The target is a site-specific integrase from Photobacterium; the sequence used here may be only one domain of it.

Target sequence: MKSLTEKQIKTLMHSYTAKGGSQHRKKRYQGLLNMINEIFNEEKISDLDKIGKNQIIGYWRRHRAESEKTLNEKWSVLNVLFAKLNKPEPPRPNYRMTKYLVRKEKKRVAKQLK

Starting minibinder sequence: NSSEEDEEKKKLKKEIDKLIDQIFEVLERLSYFPGDQELMQRFARRFDRLMDRFAELSSNPKANSDELKELRGEMEEFLEELKKEYKKESQ

Folding the sequences together gives this model.
Amino acid sequence: MKSLTEKQIKTLMHSYTAKGGSQHRKKRYQGLLNMINEIFNEEKISDLDKIGKNQIIGYWRRHRAESEKTLNEKWSVLNVLFAKLNKPEPPRPNYRMTKYLVRKEKKRVAKQLK
Amino acid sequence: NSSEEDEEKKKLKKEIDKLIDQIFEVLERLSYFPGDQELMQRFARRFDRLMDRFAELSSNPKANSDELKELRGEMEEFLEELKKEYKKESQ
Repeated sequence: MKSLTEKQIKTLMHSYTAKGGSQHRKKRYQGLLNMINEIFNEEKISDLDKIGKNQIIGYWRRHRAESEKTLNEKWSVLNVLFAKLNKPEPPRPNYRMTKYLVRKEKKRVAKQLK
Repeated sequence: NSSEEDEEKKKLKKEIDKLIDQIFEVLERLSYFPGDQELMQRFARRFDRLMDRFAELSSNPKANSDELKELRGEMEEFLEELKKEYKKESQ
């Protein structure tokens, strides 16, 4: 991630990390930086304005094995950033259909190992 | 000619497997939109039918390559329809 982009995120999220002095918020902020860096690397982009629905859904898909609680936490922090960027609310993690499709795919892969 | 037919079927099965992987991905991506639930159910049923037909053809040593070519075409058409729907939802 470019240092200018990291500074932009730090500026936008300043009130989030300053409020409460909480280690939870600092940890969630670091998680956000990790998320944005992964999206930039996987999607071959370098601009926050290029993060659209496709990129966010790609992230949820790559992390679908994580707990619902963890994914909702990530969504919550991401939504704070998106609000600061004047972007629409990001797509939420969706577990019901995702679990069905993952089970179906696992069954198919198991048959291929015969 | 039996050896050539067997090699053609093996190639087609590999191509269909790749199409199935792509269909899984686009269906999963579509599942992140609240969207049209009736349409999603129709997609799921169509995919189930195509998967069942693939399983049937794959387990039958007497199935010919023309049947697999037809299934490949149907899988390709389905994938293109799914991609169009995803583009519409993600815009």

The structures are models, and every effect on binding below is computed from how a structure prediction model scored the interface; nothing here was measured.

With R29E, the overall complex is predicted to be more loosely bound. In the parent sequence, binder R29 sits on helix 1, where its side chain H-bonds to the backbone of target N54 and packs against target I57 and R61. The model finds no reliable placement for the mutant, so its new contacts can't be read. An acid should suit R61 on charge alone, so my inference is that the shorter E29 gives up too much of R29's reach. R29 stays.

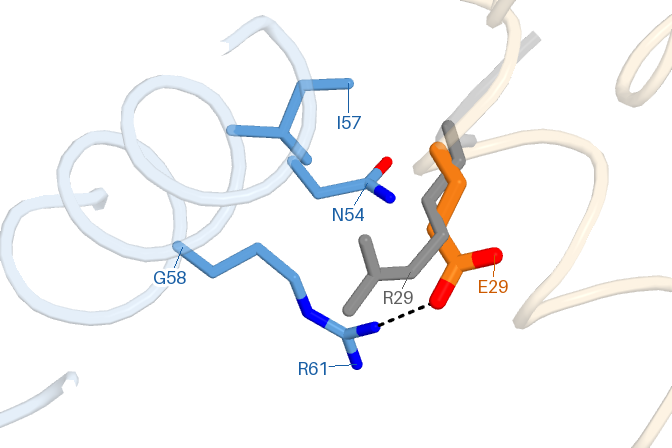
Close-up of R29E with target residues N54, I57, G58 and R61; the old side chain is gray, the new one orange and the target blue. Each close-up shows one of several predicted models, with close polar atoms joined by dashes; the text counts only contacts that most of the models share.

F33W, applied to this binder, yields a predicted looser binder of the target. F33 is near the end of helix 1 and rests on target K53 and I57. Tryptophan is also aromatic, but larger, and the extra bulk may not fit here. That is only an inference, because this mutant has no dependable pose either. The parent sequence keeps F33.

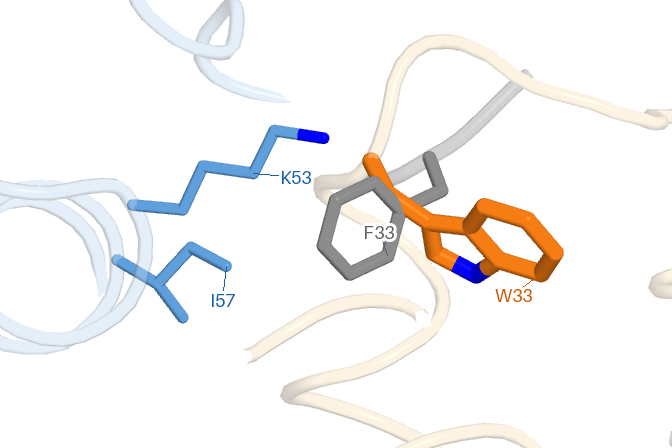
Close-up of F33W with target residues K53 and I57.

Under S31Y, the predicted affinity of this binder moves downward. S31 is a small residue on helix 1: its backbone H-bonds to target N94, and it packs on target M97. Tyrosine puts a large ring in that spot, and crowding is a plausible reason for the loss. The model doesn't settle on a pose that would confirm it. S31 stays.

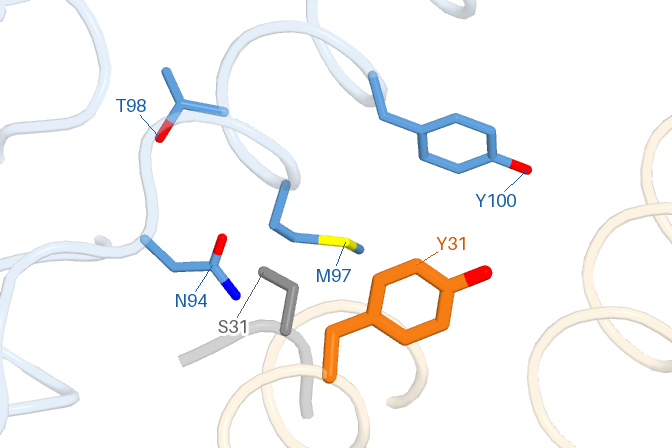
Close-up of S31Y with target residues N94, M97, T98 and Y100.

With F33D, the overall complex is expected to be more loosely bound. This is the same helix 1 position that packs on target K53 and I57. Aspartate could in principle attract K53, but it is small and charged, so it likely makes a poor partner for greasy I57. Again the mutant's placement is too uncertain to read contacts from, and F33 remains.

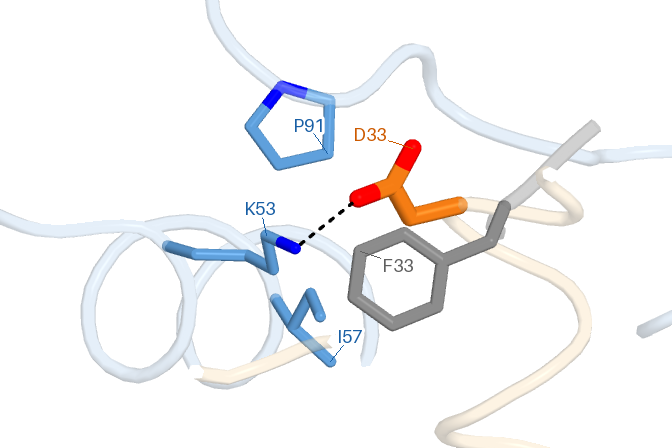
Close-up of F33D with target residues K53, I57 and P91.

D21Y/Y32V/Y86T, applied to this binder, yields a predicted looser binder of the target. In the parent sequence, D21 on helix 1 forms a salt bridge with target R108, though it also sits near the like-charged E105. Y32, also on helix 1, packs on target I57, W60, P93 and N94. Y86 on helix 3 H-bonds to target N54 and packs on I57. The substitutions remove a charge and two aromatic rings, which may hurt, but they were made together and the pose isn't trustworthy, so none can be singled out. All three original residues stay.

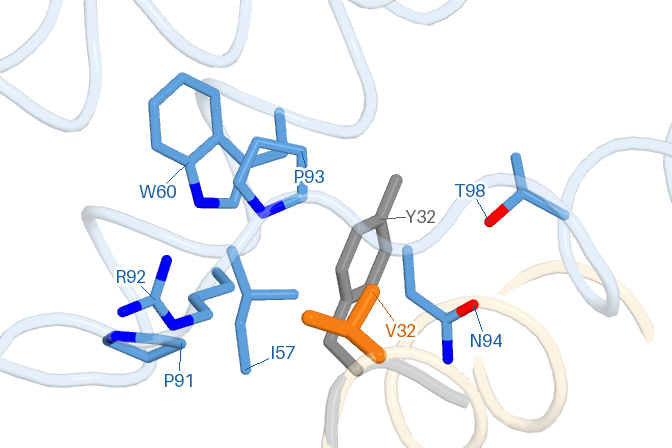
Close-up of Y32V, laid onto the earlier design's pose, with target residues I57, W60, P91, R92, P93, N94 and T98.

Under F24M, the predicted affinity of this binder moves upward. F24 on helix 1 packs on target L101, K104 and E105; M24 keeps L101 and E105 and lets go of K104. Elsewhere, S31 gains packing on target Y95, F33 a backbone H-bond to R96, and F47 packing on Y100. A slim, flexible side chain may simply settle better here than a rigid ring. M24 is carried forward into the new parent sequence.

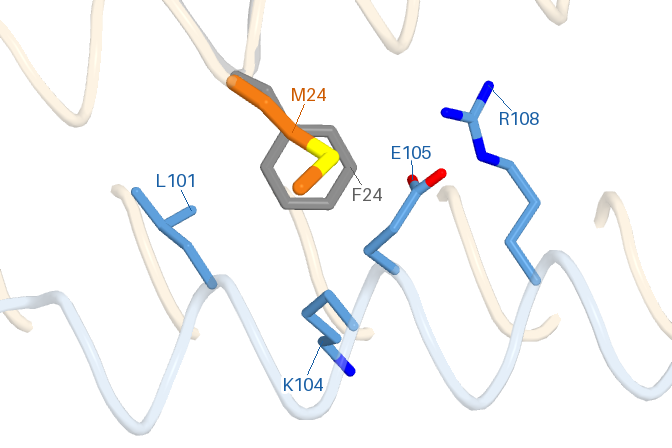
Close-up of F24M with target residues L101, K104, E105 and R108.

With F33Y, the overall complex is predicted to be just as tightly bound. Y33 still packs on target K53 and I57, but the backbone H-bond to target R96 gives way to an H-bond with N54. Around it, S31 gains an H-bond to N94, while R29 loses one to N54, and S31 and Y32 both lose packing on Y95. That looks like an even trade: tyrosine keeps the ring and adds a polar group. The parent sequence keeps F33.

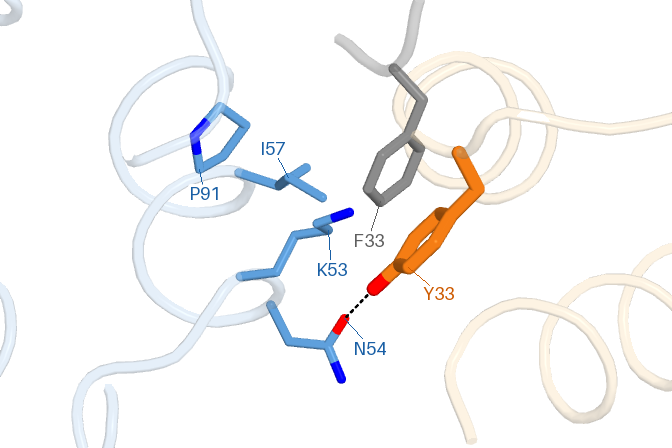
Close-up of F33Y with target residues K53, N54, I57 and P91.

E28F/F33Y, applied to this binder, yields a far tighter predicted binder of the target. E28 on helix 1 forms salt bridges with target R61 and R64 and packs on R61, Y95 and L101. F28 gives up both salt bridges but packs on I57, W60, R61, T98 and L101. Y33 H-bonds to N54 and packs on K53, no longer on I57. Since F33Y alone made no difference on this same parent, the gain probably depends on E28F, by itself or in combination; a broad aromatic surface seems to suit this mostly greasy patch better than charge. Both substitutions join the parent sequence.

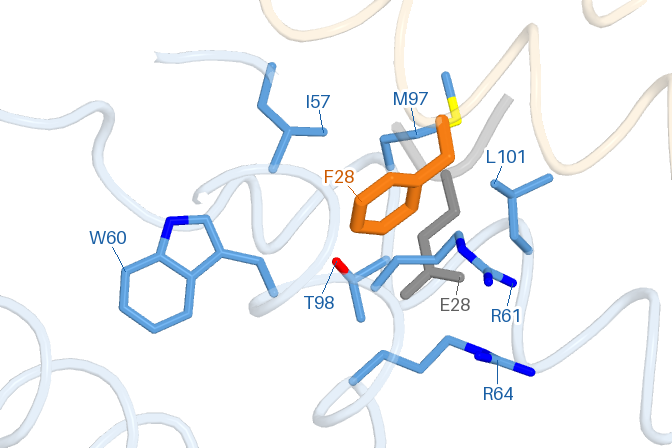
Close-up of E28F with target residues I57, W60, R61, R64, M97, T98 and L101.

Under F47H, the predicted affinity of this binder moves sharply downward. F47 on helix 2 packs on target Y100 and K104. H47 keeps both and even adds an H-bond to Y100, so the local contacts don't explain the drop. Farther off, R29 loses its H-bond to the backbone of N54 and its packing on I57, and Y32 loses P91. Histidine is more polar than phenylalanine, which may be part of it. F47 stays.

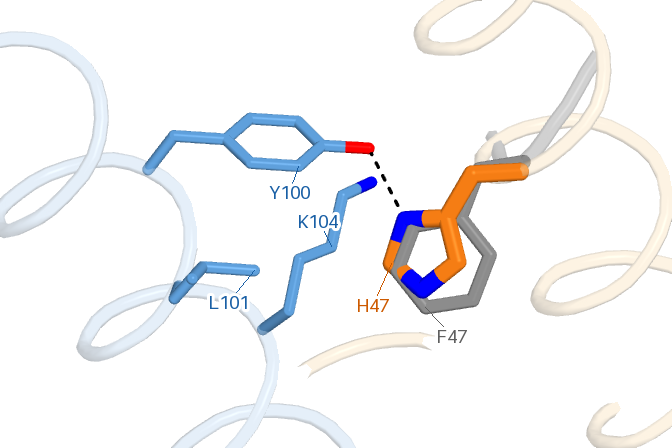
Close-up of F47H with target residues Y100, L101 and K104.

With M24Y, the overall complex is predicted to be much more loosely bound. Y24 packs on the same two target residues as M24, L101 and E105, so the contact list offers no explanation. The likeliest guess is that a bulky, rigid ring is poorly accommodated here. M24 remains.

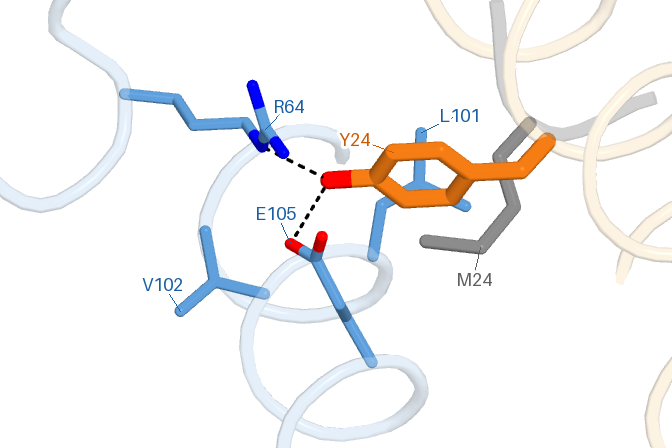
Close-up of M24Y with target residues R64, L101, V102 and E105.

Y33Q, applied to this binder, yields a much looser predicted binder of the target. Y33 packs on target K53 and H-bonds to N54; Q33 holds no steady contact with the target at all. Y32 gains an H-bond to the backbone of R92, but R29 loses both its H-bond to the backbone of N54 and its packing on I57, and Y86 loses its H-bond to N54. Glutamine is polar but has no ring, which suggests the aromatic part matters. Y33 stays.

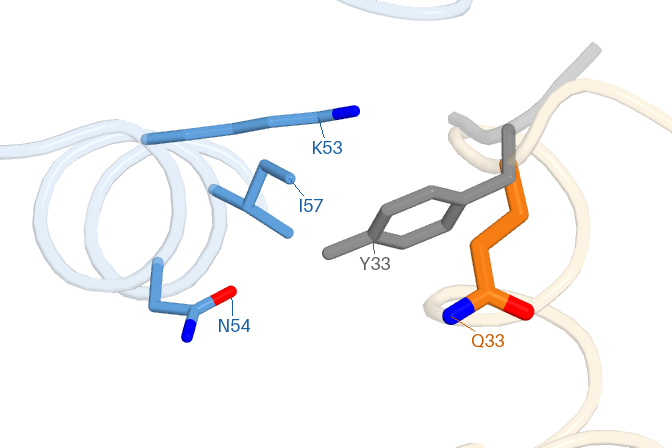
Close-up of Y33Q with target residues K53, N54 and I57.

Under I20T, the predicted affinity of this binder does not move. I20 on helix 1 packs on target R108, and so does T20. A smaller, more polar side chain seems to do the same modest job. The parent sequence keeps I20.

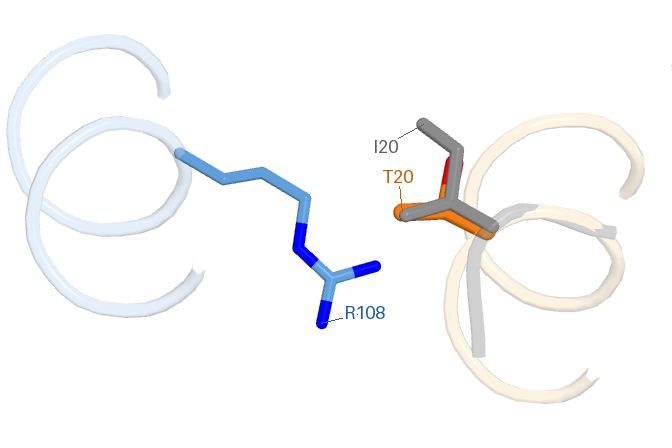
Close-up of I20T with target residue R108.

With D17N, the overall complex is predicted to be more tightly bound. D17 on helix 1 has a backbone H-bond and a salt bridge to target R108, plus an H-bond to Q112. N17 keeps the backbone H-bond, replaces the salt bridge with a side-chain H-bond to R108, H-bonds to the backbone of L113 and packs on K114. Y33 regains I57, although R29 and Y86 each lose an H-bond to N54. Asparagine is neutral yet still a good H-bonding residue, which may be enough here. N17 enters the parent sequence.

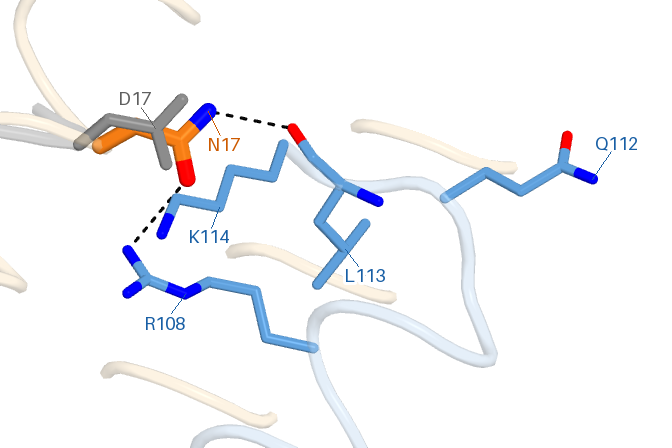
Close-up of D17N with target residues R108, Q112, L113 and K114.

F54E, applied to this binder, yields a predicted looser binder of the target. F54 on helix 2 packs on target L113; E54 has no lasting contact, and F47 also loses K104. A charged side chain is a poor match for leucine, which fits the result. F54 stays.

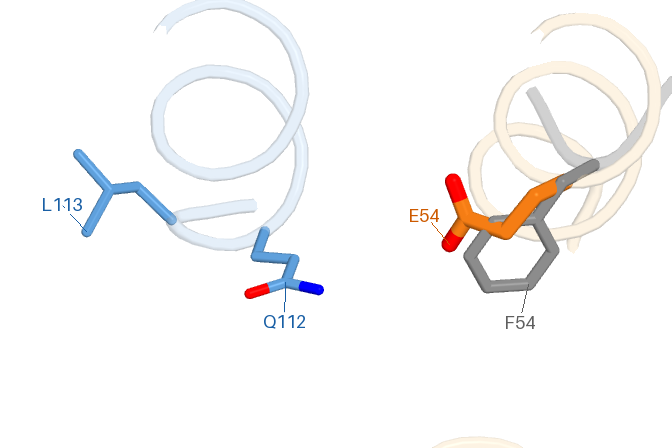
Close-up of F54E with target residues Q112 and L113.

Under M24Y, now tested in the parent sequence carrying N17, the predicted affinity of this binder again moves sharply downward. This time Y24 looks busier than M24: it packs on target L101, K104 and E105 and H-bonds to E105, including its backbone. A55 also gains L113, while F47 loses K104. More contacts don't bring a better prediction, and the list doesn't say why; the ring's bulk remains the best guess. M24 stays.

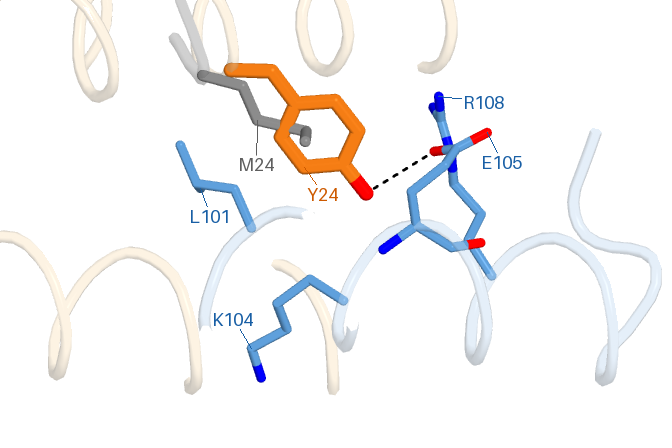
Close-up of M24Y with target residues L101, K104, E105 and R108.

With E25D/P34E/M51L, the overall complex is predicted to be more tightly bound. On helix 1, D25 keeps E25's packing and salt bridge with target R61. In the loop, P34 has only a marginal contact with K53, and E34 has none. On helix 2, M51 packs on R108, whereas L51 packs on K104. L27 gains L101 and F28 gains T98, while F47 loses K104. The contacts don't show which substitution helps, so the credit stays shared. All three are carried forward.

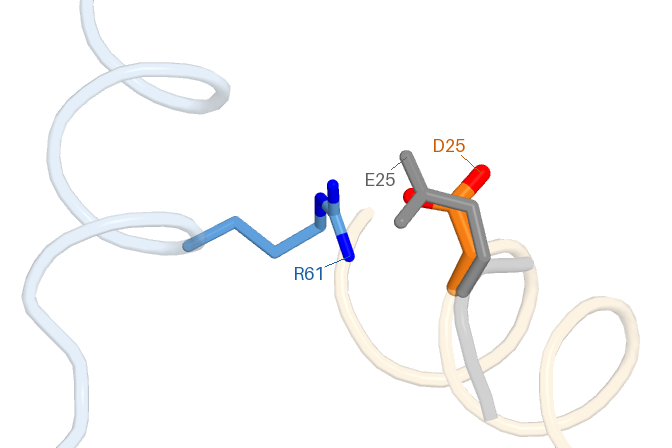
Close-up of E25D with target residue R61.

I20W/M24Y/Y32V, applied to this binder, yields a much looser predicted binder of the target. In the parent sequence, I20 packs on target R108 and M24 on L101 and E105. Y32 packs on I57, W60, P91, P93 and N94, with a backbone H-bond to K53 and a side-chain H-bond to the backbone of N94. The mutant has no dependable pose. M24Y was heavily unfavorable alone, so it could account for much of this; the other two can't be judged separately. None is kept.

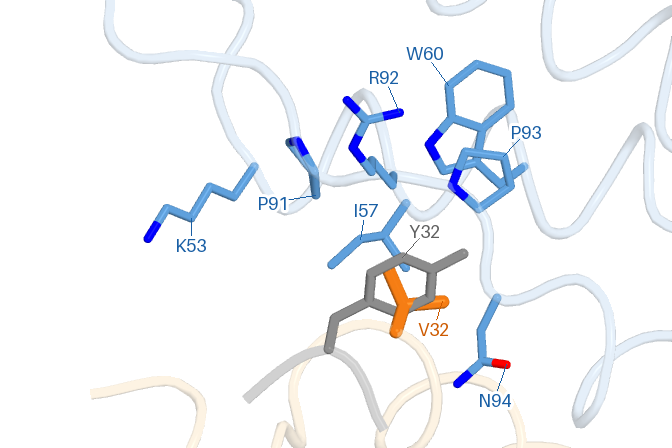
Close-up of Y32V with target residues K53, I57, W60, P91, R92, P93 and N94.

Under D21Y/L27F/L51A, the predicted affinity of this binder moves sharply downward. Y21 loses D21's salt bridge with target R108 and touches nothing steadily. F27 trades L101 for M97 and Y100, and A51 keeps only a trace of L51's packing on K104. F47 regains K104, but N17 loses its backbone H-bond to R108 and R29 loses I57. A lost charge pair and a shortened side chain could both contribute, but the three effects can't be separated. The parent sequence stands.

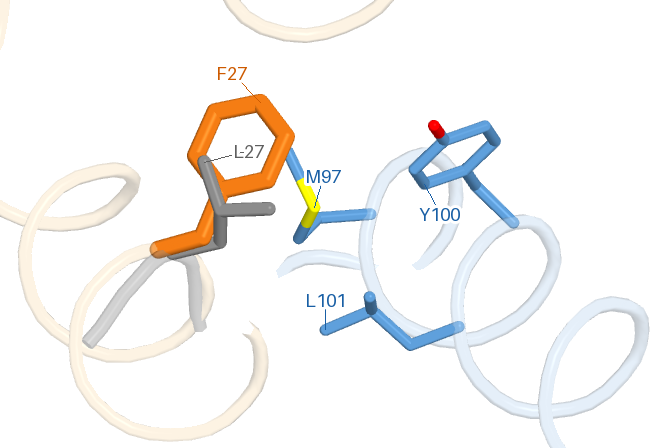
Close-up of L27F with target residues M97, Y100 and L101.

The best design overall is therefore the parent sequence carrying D17N, F24M, E25D, E28F, F33Y, P34E and M51L, predicted to bind far more tightly than the starting one: NSSEEDEEKKKLKKEINKLIDQIMDVLFRLSYYEGDQELMQRFARRFDRLLDRFAELSSNPKANSDELKELRGEMEEFLEELKKEYKKESQ

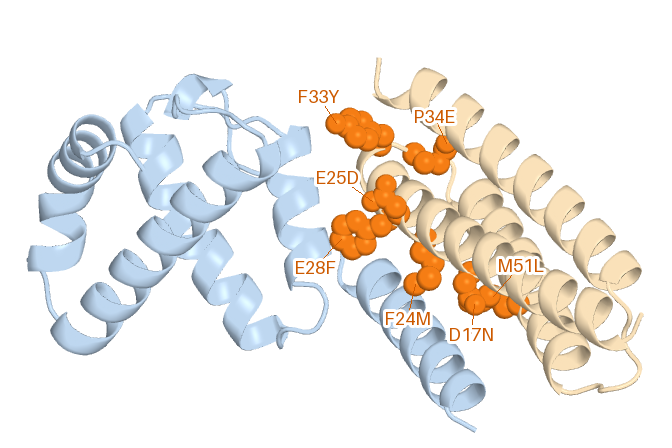
The whole final complex, with the target pale blue, the binder pale orange and the side chains that differ from the start shown as orange spheres.

So what does this target want from a binder? The predictions favor a helix 1 that lays an aromatic at 28 over target I57, W60, R61, T98 and L101, even at the cost of salt bridges. Position 33 wants a mid-sized aromatic: F and Y score alike, while W, D and Q all do worse. Position 24 favors flexible M over F, and Y is strongly disfavored despite its contacts. Keep S at 31, where Y looks too big, and R at 29, where E fails. At 17, neutral N beats D beside R108, while 20 tolerates either I or T.

On helix 2, keep F at 47 against Y100 and F at 54, since H and E respectively are predicted to weaken binding. An acid at 25 can pair with R61, but the benefit of D over E was never isolated, nor was that of L at 51 or E at 34. D21, L27, Y32 and Y86 were changed only in groups that did worse, so keeping them is sensible rather than proven. Above all, avoid oversized rings in tight spots and polar or charged replacements for the aromatics, and don't treat a longer contact list as proof of a better binder.